The target was the homoprotocatechuate degradation operon regulator HpaR from the Telluria group.

Target sequence: MAKKIKYRNLPNLLLKARDNVLAQFRPIISHFGLTEQQWRILRVLSDAGDLEQREISESCLILGPSLTGVLSRMEDMKLIARTRMEEDQRRVTVRMTALGEKVVDAMSPLVTQQYRNVEQAYGPEMMAEIIALMDRFNSADRNTVAQVKLPGPEQLDPEILQLLK

Starting nanobody, numbered sequentially along its chain: QVQLQESGGGLVQAGGSLRLSCAASGTNFRIYIMGWYRQAPGKEREFVATITRSGNTTYADSVKGRFTISRDNAKNTVYLQMNSLKPEDTAVYYCAVYASPFTTVFELYPYWGQGTQVTVSS

The predicted pose of the binder on its target:
């Protein structure tokens, strides 16, 4: 039968490409008792220093409600510490602890070597082209994308409207 | 540190041709991709063309069939042959080089030249 959407599922294709690369680091991340999200947060803190929770959410692409739980767990693990700002209790600053720094220091040479293994396996030219293309793709102005007109409630099946409640 | 020197810009009549050159120099860098971007007044910088060490080329749709990118790996020099020039091609053309100071692509970053003006009169 004909497909309802004829185009390739581009978001899913990109997700699979990301996982292809990430899978090469997963054994290292797991060996140190971390989830991929926890490693992403440690990596960002290592690269940028102390950050507000909002900055971590944006950098790591972790939604605010989920990020609060992830940070709470990492604080329980003693990898990070959170501090509320005196002038605005909604603003939370996150930093790595000494233990968090030790974990990153131990992981860094392994991660570095695994990047070299990835380069050797896929080829430096292919990897360079991917990096350059992703830079170009990510710098594109998303505001130039026209948006479809969404149907109003009168145009929707009542059963769909019930779901939205 | 990579240093980039563009040349070959200038004023040309519509329908004419120009050839841009960009020589990359520096020590302790490996160059993977060379290319050209351009920026017209009041517009954002846009992609024109790139070429890899092995000769794989990519062009913006607006220049396909009119522009040809090539490189001389021994001289670390990239060329842009621009034929059938139009007033819309008027812009500052920037040499772009993806290079790494190490032996790995994961320290690969873009480096930019100073730009050379191309003006196409109607």
């Amino acid at each position: 039968m004909a497909k309802k959407i004829k185009y390739r599922n581009l978001p899913n294709l990109l997700l699979k490409a990301r996982d292809n690369v990430l899978a090469q680091f997963r054994p290292i991340i797991s060996h140190f008792g971390l989830t991929e999200q926890q490693w992403r947060i440690l990596r960002v803190l290592s690269d940028a220093g102390d950050l507000e929770q909002r900055e971590i959410s944006e950098s790591c692409l972790i939604l605010g409600p989920s990020l609060t739980g992830v940070l709470s767990r990492m604080e329980d693990m003693k990898l990070i510490a959170r501090t509320r700002m005196e002038e605005d209790q909604r603003r939370v600053t996150v930093r790595m602890t000494a233990l968090g720094e030790k974990v990153v220091d131990a992981m860094s040479p392994l991660v570095t070597q695994q990047y070299r293994n990835v380069e050797q396996a896929y080829g430096p030219e292919m990897m360079a082209e991917i990096i350059a293309l992703m830079d170009r793709f990510n710098s594109a102005d998303r505001n130039t994308v026209a948006q479809v007109k969404l149907p109003g409630p009168e145009q929707l099946d009542p059963e769909i409207l019930q779901l939205l409640k | 540190q990579v240093q980039l020197q563009e040349s070959g810009g200038g004023l040309v009549q519509a329908g004419g041709s120009l050839r841009l050159s960009c020589a990359a120099s520096g020590t302790n860098f490996r160059i993977y991709i060379m290319g050209w971007y351009r920026q017209a007044p009041g517009k954002e910088r846009e992609f024109v063309a790139t070429i890899t060490r092995s000769g794989n080329t990519t062009y913006a749709d607006s220049v396909k069939g009119r522009f040809t990118i090539s490189r001389d790996n021994a001289k670390n020099t990239v060329y842009l042959q621009m034929n059938s020039l139009k007033p819309e091609d008027t812009a500052v053309y920037y040499c772009a080089v993806y290079a790494s100071p190490f032996t790995t692509v994961f320290e690969l970053y873009p480096y930019w030249g100073q730009g050379t003006q191309v003006t196409v009169s109607s």

Nothing here was measured experimentally; all structures and binding effects are computational predictions.

## Variant 1: S54R/V105N

In the starting binder, S54 in CDR2 hydrogen-bonded to target E125 through both backbone and side chain. V105 in CDR3 made a backbone hydrogen bond to target E119 and lay against E119, P124, M127, A128 and I131.

The calculation strongly disfavored S54R/V105N, and the starting design remained the incumbent. No reliable binding pose emerged. Asparagine may have suited valine's largely nonpolar surroundings poorly, and arginine may have been too long to reproduce serine's close hydrogen bonding.

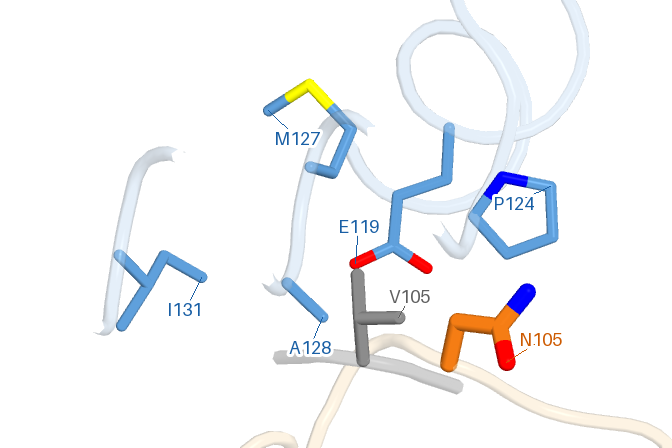
V105N is shown with target E119, P124, M127, A128 and I131, with the old side chain in gray, the new one in orange and target residues in blue. Dashes in these pictures mark polar contacts in a single prediction; some don't hold up in repeat predictions, and the text doesn't count them.

## Variant 2: T104S/L108M

Both substitutions lay in CDR3, where T104 hydrogen-bonded to target E119 and L108 rested on target A128 and I131.

This variant was favored by the calculation and became the incumbent. S104 kept the hydrogen bond, and M108 covered the same residues as leucine. Elsewhere, binder Y98 lost a hydrogen bond to target D135, and binder V105 lost contact with target I131. These contacts did not explain the gain, although a smaller hydroxyl-bearing residue and a more flexible hydrophobic one may have fitted the helical surface more comfortably.

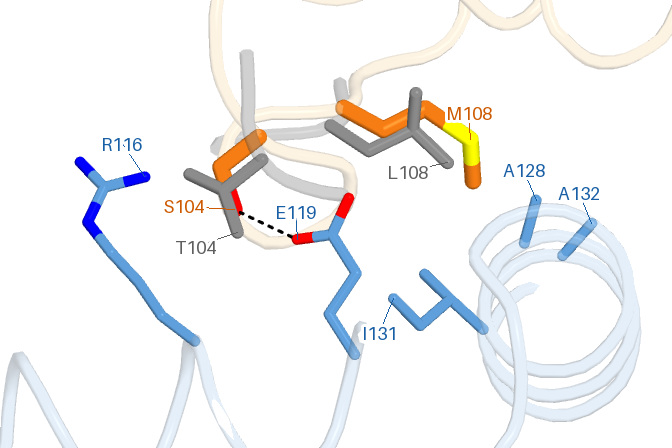
L108M and T104S are shown with target R116, E119, A128, I131 and A132.

## Variant 3: R53T/T103V

In the incumbent, R53 in CDR2 only grazed target E125, and T103 in CDR3 was similarly marginal to target E119.

The pair was heavily disfavored by the calculation, and the binder could not be placed with confidence. Such light contacts did not account for the loss. Removing a positive charge and a hydroxyl near glutamates could have mattered, as could a change in loop shape.

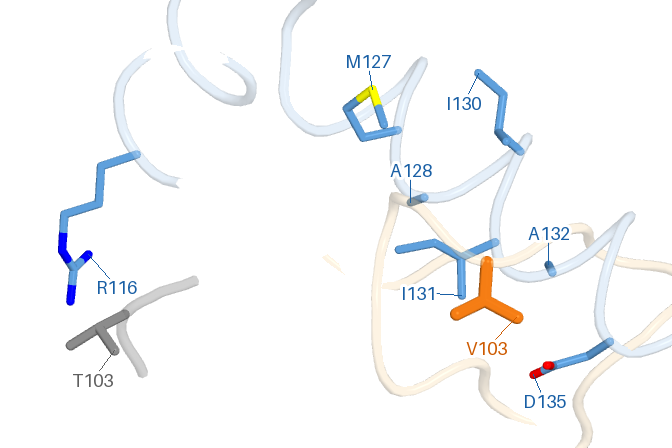
T103V is shown with the variant laid onto the earlier design's pose, with target R116, M127, A128, I131, A132 and D135 among the residues drawn.

## Variant 4: N56R/T103V

T103V returned, now with a substitution at N56 in CDR2. Binder N56 had only glancing contact with target E125 and E129, as did binder T103 with target E119.

The calculation disfavored this combination by a wide margin and gave no dependable pose. T103V had now appeared in two losing variants, suggesting that threonine's hydroxyl mattered to the loop, though the substitution was not tested alone.

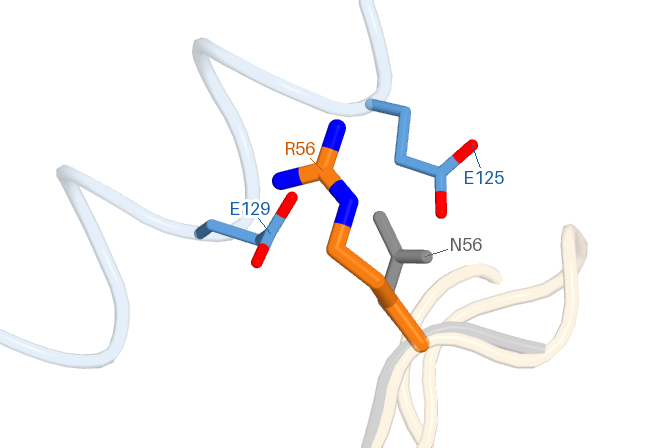
N56R is shown near target E125 and E129, with the variant laid onto the earlier design's pose.

## Variant 5: N56R/F102G

Here N56R was paired with a CDR3 substitution. Binder N56 sat at the fringe of target E125 and E129, while binder F102 had no persistent contact with the target.

The variant was strongly favored by the calculation and replaced the incumbent, carrying T104S/L108M forward. R56 formed a salt bridge with target E129, plausibly because its long, positive side chain reached a carboxylate that asparagine had only approached. G102 stayed out of contact, but may have let CDR3 bend more easily. The credit could not be divided: N56R had also been in variant 4, so its value apparently depended on the accompanying CDR3 sequence.

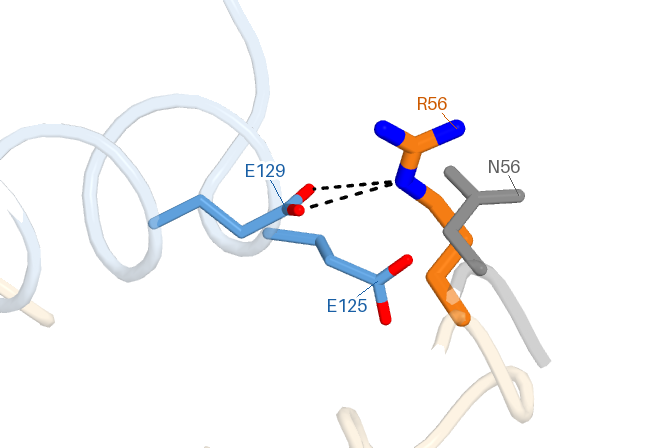
N56R is shown with target E125 and E129.

## Variant 6: T58D/Y98N

T58 in CDR2 brushed target R136, and Y98 in CDR3 lay against target A132.

T58D/Y98N was sharply disfavored by the calculation, which found no convincing pose. Aspartate could in principle have paired with the target arginine, but it also brought negative charge toward a mostly acidic face. Asparagine probably could not replace the broad ring covering the target alanine.

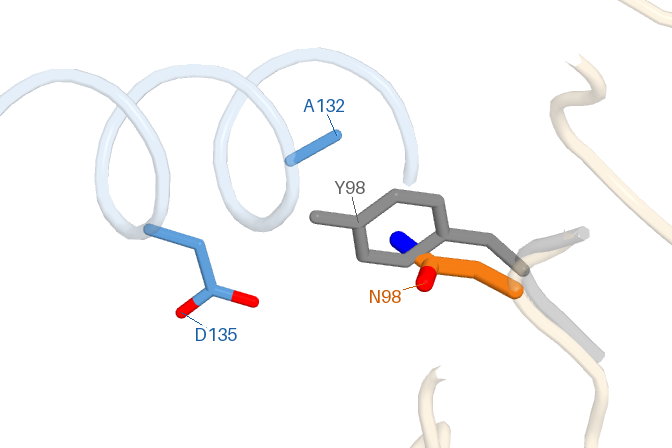
Y98N is shown near target A132 and D135, with the variant laid onto the earlier design's pose.

## Variant 7: Y32S/R53Y

Y32 in CDR1 rested against target A128, while R53 in CDR2 made only slight contact with target E125.

The calculation strongly disfavored the variant. The pose shifted, S32 scarcely reached A128, and Y53 had no lasting target contact. Serine was probably too small to cover the alanine. As in variant 3, a positive charge near the target glutamates was also lost.

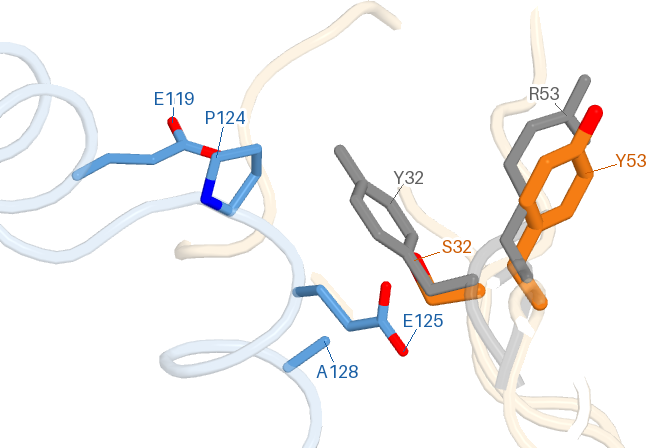
Y32S and R53Y are shown with target E119, P124, E125 and A128.

## Variant 8: S104I/F106L

In CDR3, S104 hydrogen-bonded to target E119, and F106 nestled among target Y115, V118, E119, M127 and I131.

Together these substitutions were heavily disfavored by the calculation. No trustworthy pose was obtained. Isoleucine lacked the hydroxyl that both threonine and serine had offered the glutamate, and leucine probably filled the hydrophobic patch less completely than phenylalanine. Either could have been responsible.

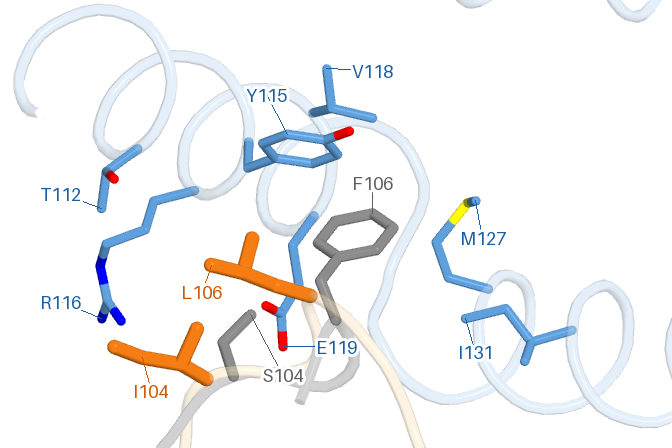
F106L and S104I are shown with the variant laid onto the earlier design's pose, near target Y115, V118, E119, M127 and I131, among others.

## Variant 9: T58Y/V105K

Binder T58 lay just within reach of target R136. Binder V105 hydrogen-bonded through its backbone to target E119 and fitted against E119, P124, M127 and A128.

This pair, too, was strongly disfavored by the calculation, and its placement was uncertain. Despite the nearby glutamates, lysine probably put a long, charged chain into a space suited to a compact, nonpolar one. Tyrosine at 58 may have added crowding.

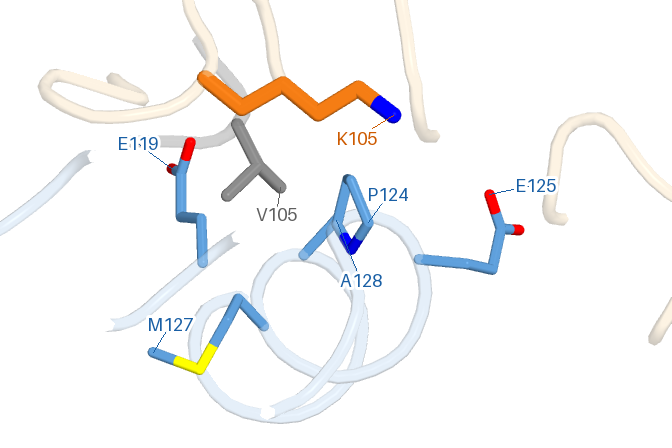
V105K is shown with target E119, P124, E125, M127 and A128.

## Variant 10: Y32L/V105L

Both substitutions introduced leucine. Binder Y32 had covered target A128, and binder V105 had sat among target E119, P124, M127 and A128, its backbone bonded to E119.

The calculation disfavored Y32L/V105L by a large margin, again without a credible pose. Hydrophobic character alone was apparently insufficient at one or both positions. Leucine lacked tyrosine's flat ring, and it was longer than valine and branched farther from the backbone.

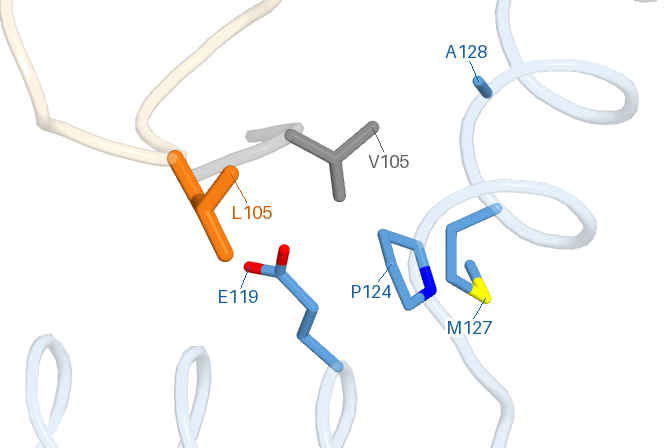
V105L is shown near target E119, P124, M127 and A128, with the variant laid onto the earlier design's pose.

## Variant 11: S54F/S104T

Binder S54 made backbone and side-chain hydrogen bonds to target E125, and binder S104 hydrogen-bonded to target E119.

The result was strongly disfavored by the calculation. The binder adopted another pose, with F54 against target D50, L51 and T93, and T104 skimming target E58. Threonine at 104 had supported the original pose in the starting design, so S54F was the likelier cause: a bulky ring could not replace serine's hydroxyl beside E125.

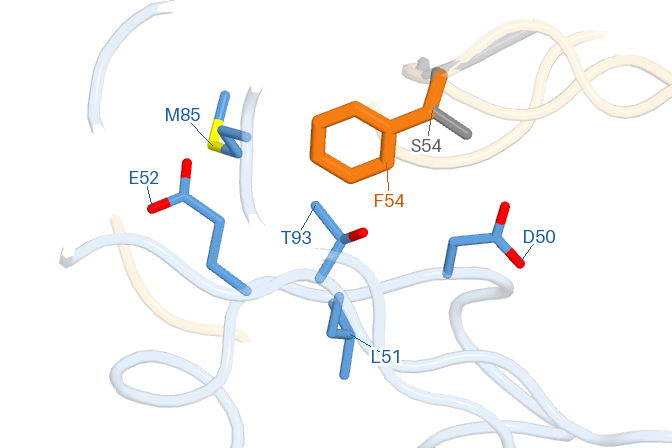
S54F is shown with target D50, L51, E52, M85 and T93, with the old binder laid onto the new pose.

## Variant 12: R53N/Y98M

Binder R53 had marginal contact with target E125, and binder Y98 leaned on target A132.

R53N/Y98M was heavily disfavored by the calculation and yielded no well-defined pose. Neither polar asparagine nor nonpolar methionine had succeeded at 98, consistent with a need for the ring. Likewise, three neutral replacements for R53 had appeared in losing variants, hinting at a role for its charge, though each came with another substitution.

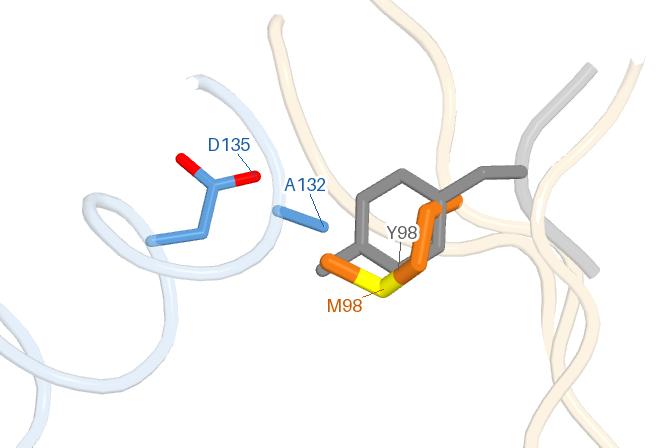
Y98M is shown near target A132 and D135, with the variant laid onto the earlier design's pose.

## Variant 13: I33Y/T52V

I33 in CDR1 contacted target A128 and E129. T52 in CDR2 lay against target E125 and E129 and hydrogen-bonded to E125.

The calculation strongly disfavored these substitutions. Y33 contacted target A132 instead of isoleucine's partners, while V52 kept threonine's packing without the hydrogen bond. Valine resembles threonine in shape, so the missing hydroxyl was a plausible cost, as was a tyrosine too large for isoleucine's place.

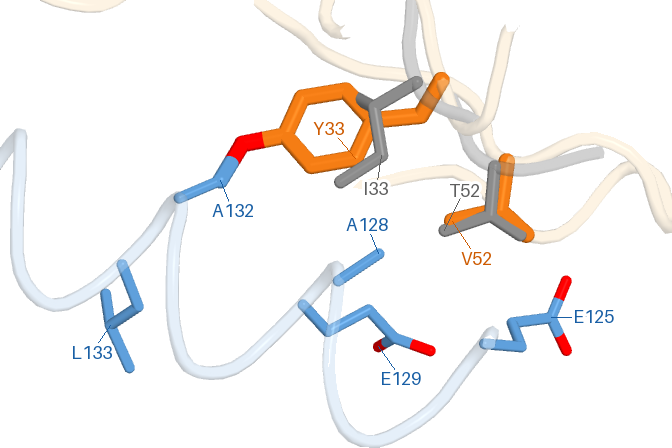
I33Y and T52V are shown with target E125, A128, E129, A132 and L133.

## Variant 14: I33R/T103L

Binder I33 sat against target A128 and E129, while binder T103 lightly touched target E119.

This variant was disfavored by the calculation, and by a long way. In a different pose, R33 hydrogen-bonded to the backbone of target S46 and D47, and met A48 through packing and a backbone-to-backbone hydrogen bond. L103 made no consistent contact. Like tyrosine, arginine may have been too large at 33, and position 103 had again lost its hydroxyl.

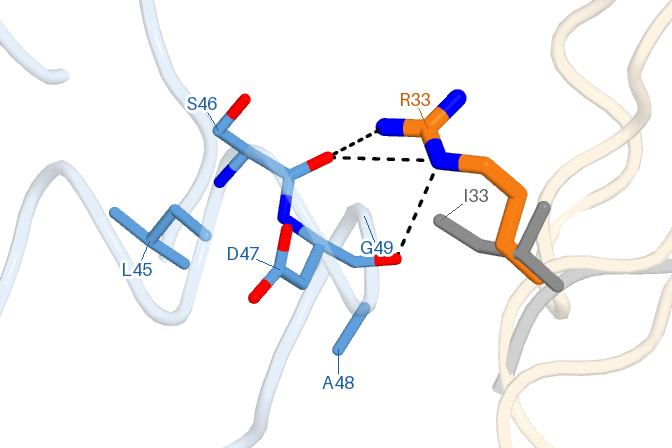
I33R is shown with target L45, S46, D47, A48 and G49, with the old binder laid onto the new pose.

## Variant 15: S54L/V105I

Binder S54 was hydrogen-bonded to target E125. Binder V105 contacted target E119, P124, M127 and A128, with a backbone hydrogen bond to E119.

The calculation strongly disfavored the pair. The binder moved to another surface, with L54 on target D50, L51 and T93, and I105 on target L51 and S59. The resemblance to variant 11 suggested that a large hydrophobic residue at 54 encouraged the move. Isoleucine's extra carbon may also have crowded valine's site.

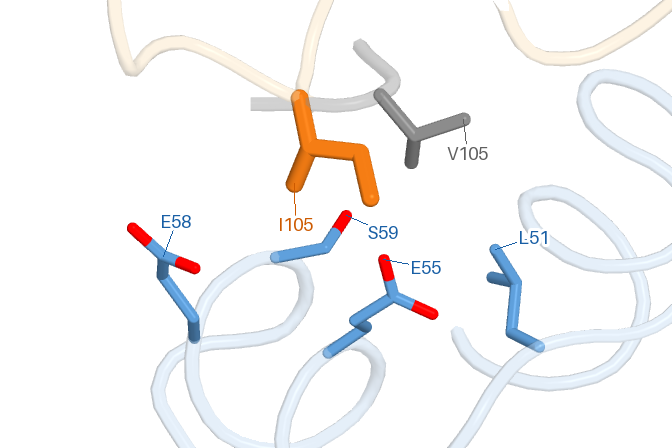
V105I is shown with target L51, E55, E58 and S59, with the old binder laid onto the new pose.

## Final design and target preferences

The best design was variant 5, carrying N56R/F102G/T104S/L108M. The calculation strongly favored it over the start and modelled its interface with confidence.

Final sequence: QVQLQESGGGLVQAGGSLRLSCAASGTNFRIYIMGWYRQAPGKEREFVATITRSGRTTYADSVKGRFTISRDNAKNTVYLQMNSLKPEDTAVYYCAVYASPGTSVFEMYPYWGQGTQVTVSS

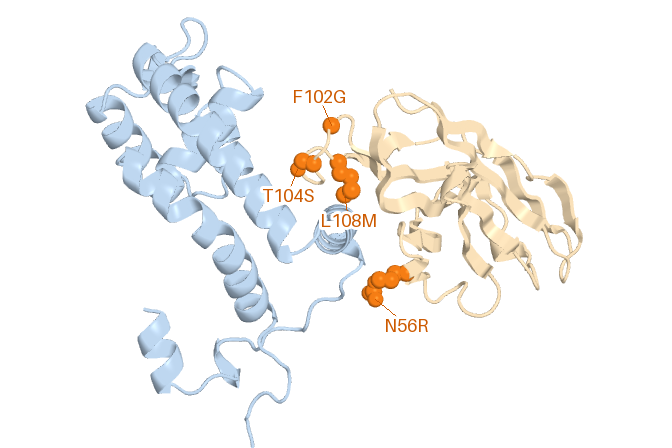
The final complex is shown with the target in pale blue, the binder in pale orange and the side chains that differ from the start as orange spheres.

The predictions favored a binder that covered the nonpolar parts of the target's helical surface from Y115 to R136 and gave its glutamates polar partners. In CDR3, this meant a compact valine at 105 beside target P124, M127 and A128, an aromatic ring at 106 against target Y115, V118, M127 and I131, and a flexible methionine at 108 over target A128 and I131. Binder Y32 and I33 also covered target A128, binder Y98 covered A132, and framework F47 rested on R136.

For the acidic residues, the predictions favored small hydroxyl-bearing side chains at binder 52 and 54 for target E125 and at 104 for target E119, with arginine at 56 for target E129. Glycine at 102 accompanied that arginine, and binder R53, T58 and T103 appeared worth keeping despite their light contacts. Framework E44 remained near the like charge of target D141, an untested opportunity.

The changes to avoid, on these predictions, were bulk at binder 33 and 54, larger or polar residues at 105, loss of the rings at 32, 98 and 106, and loss of the hydroxyls facing the target glutamates. Because every variant carried two substitutions, these preferences remained inferences about individual positions.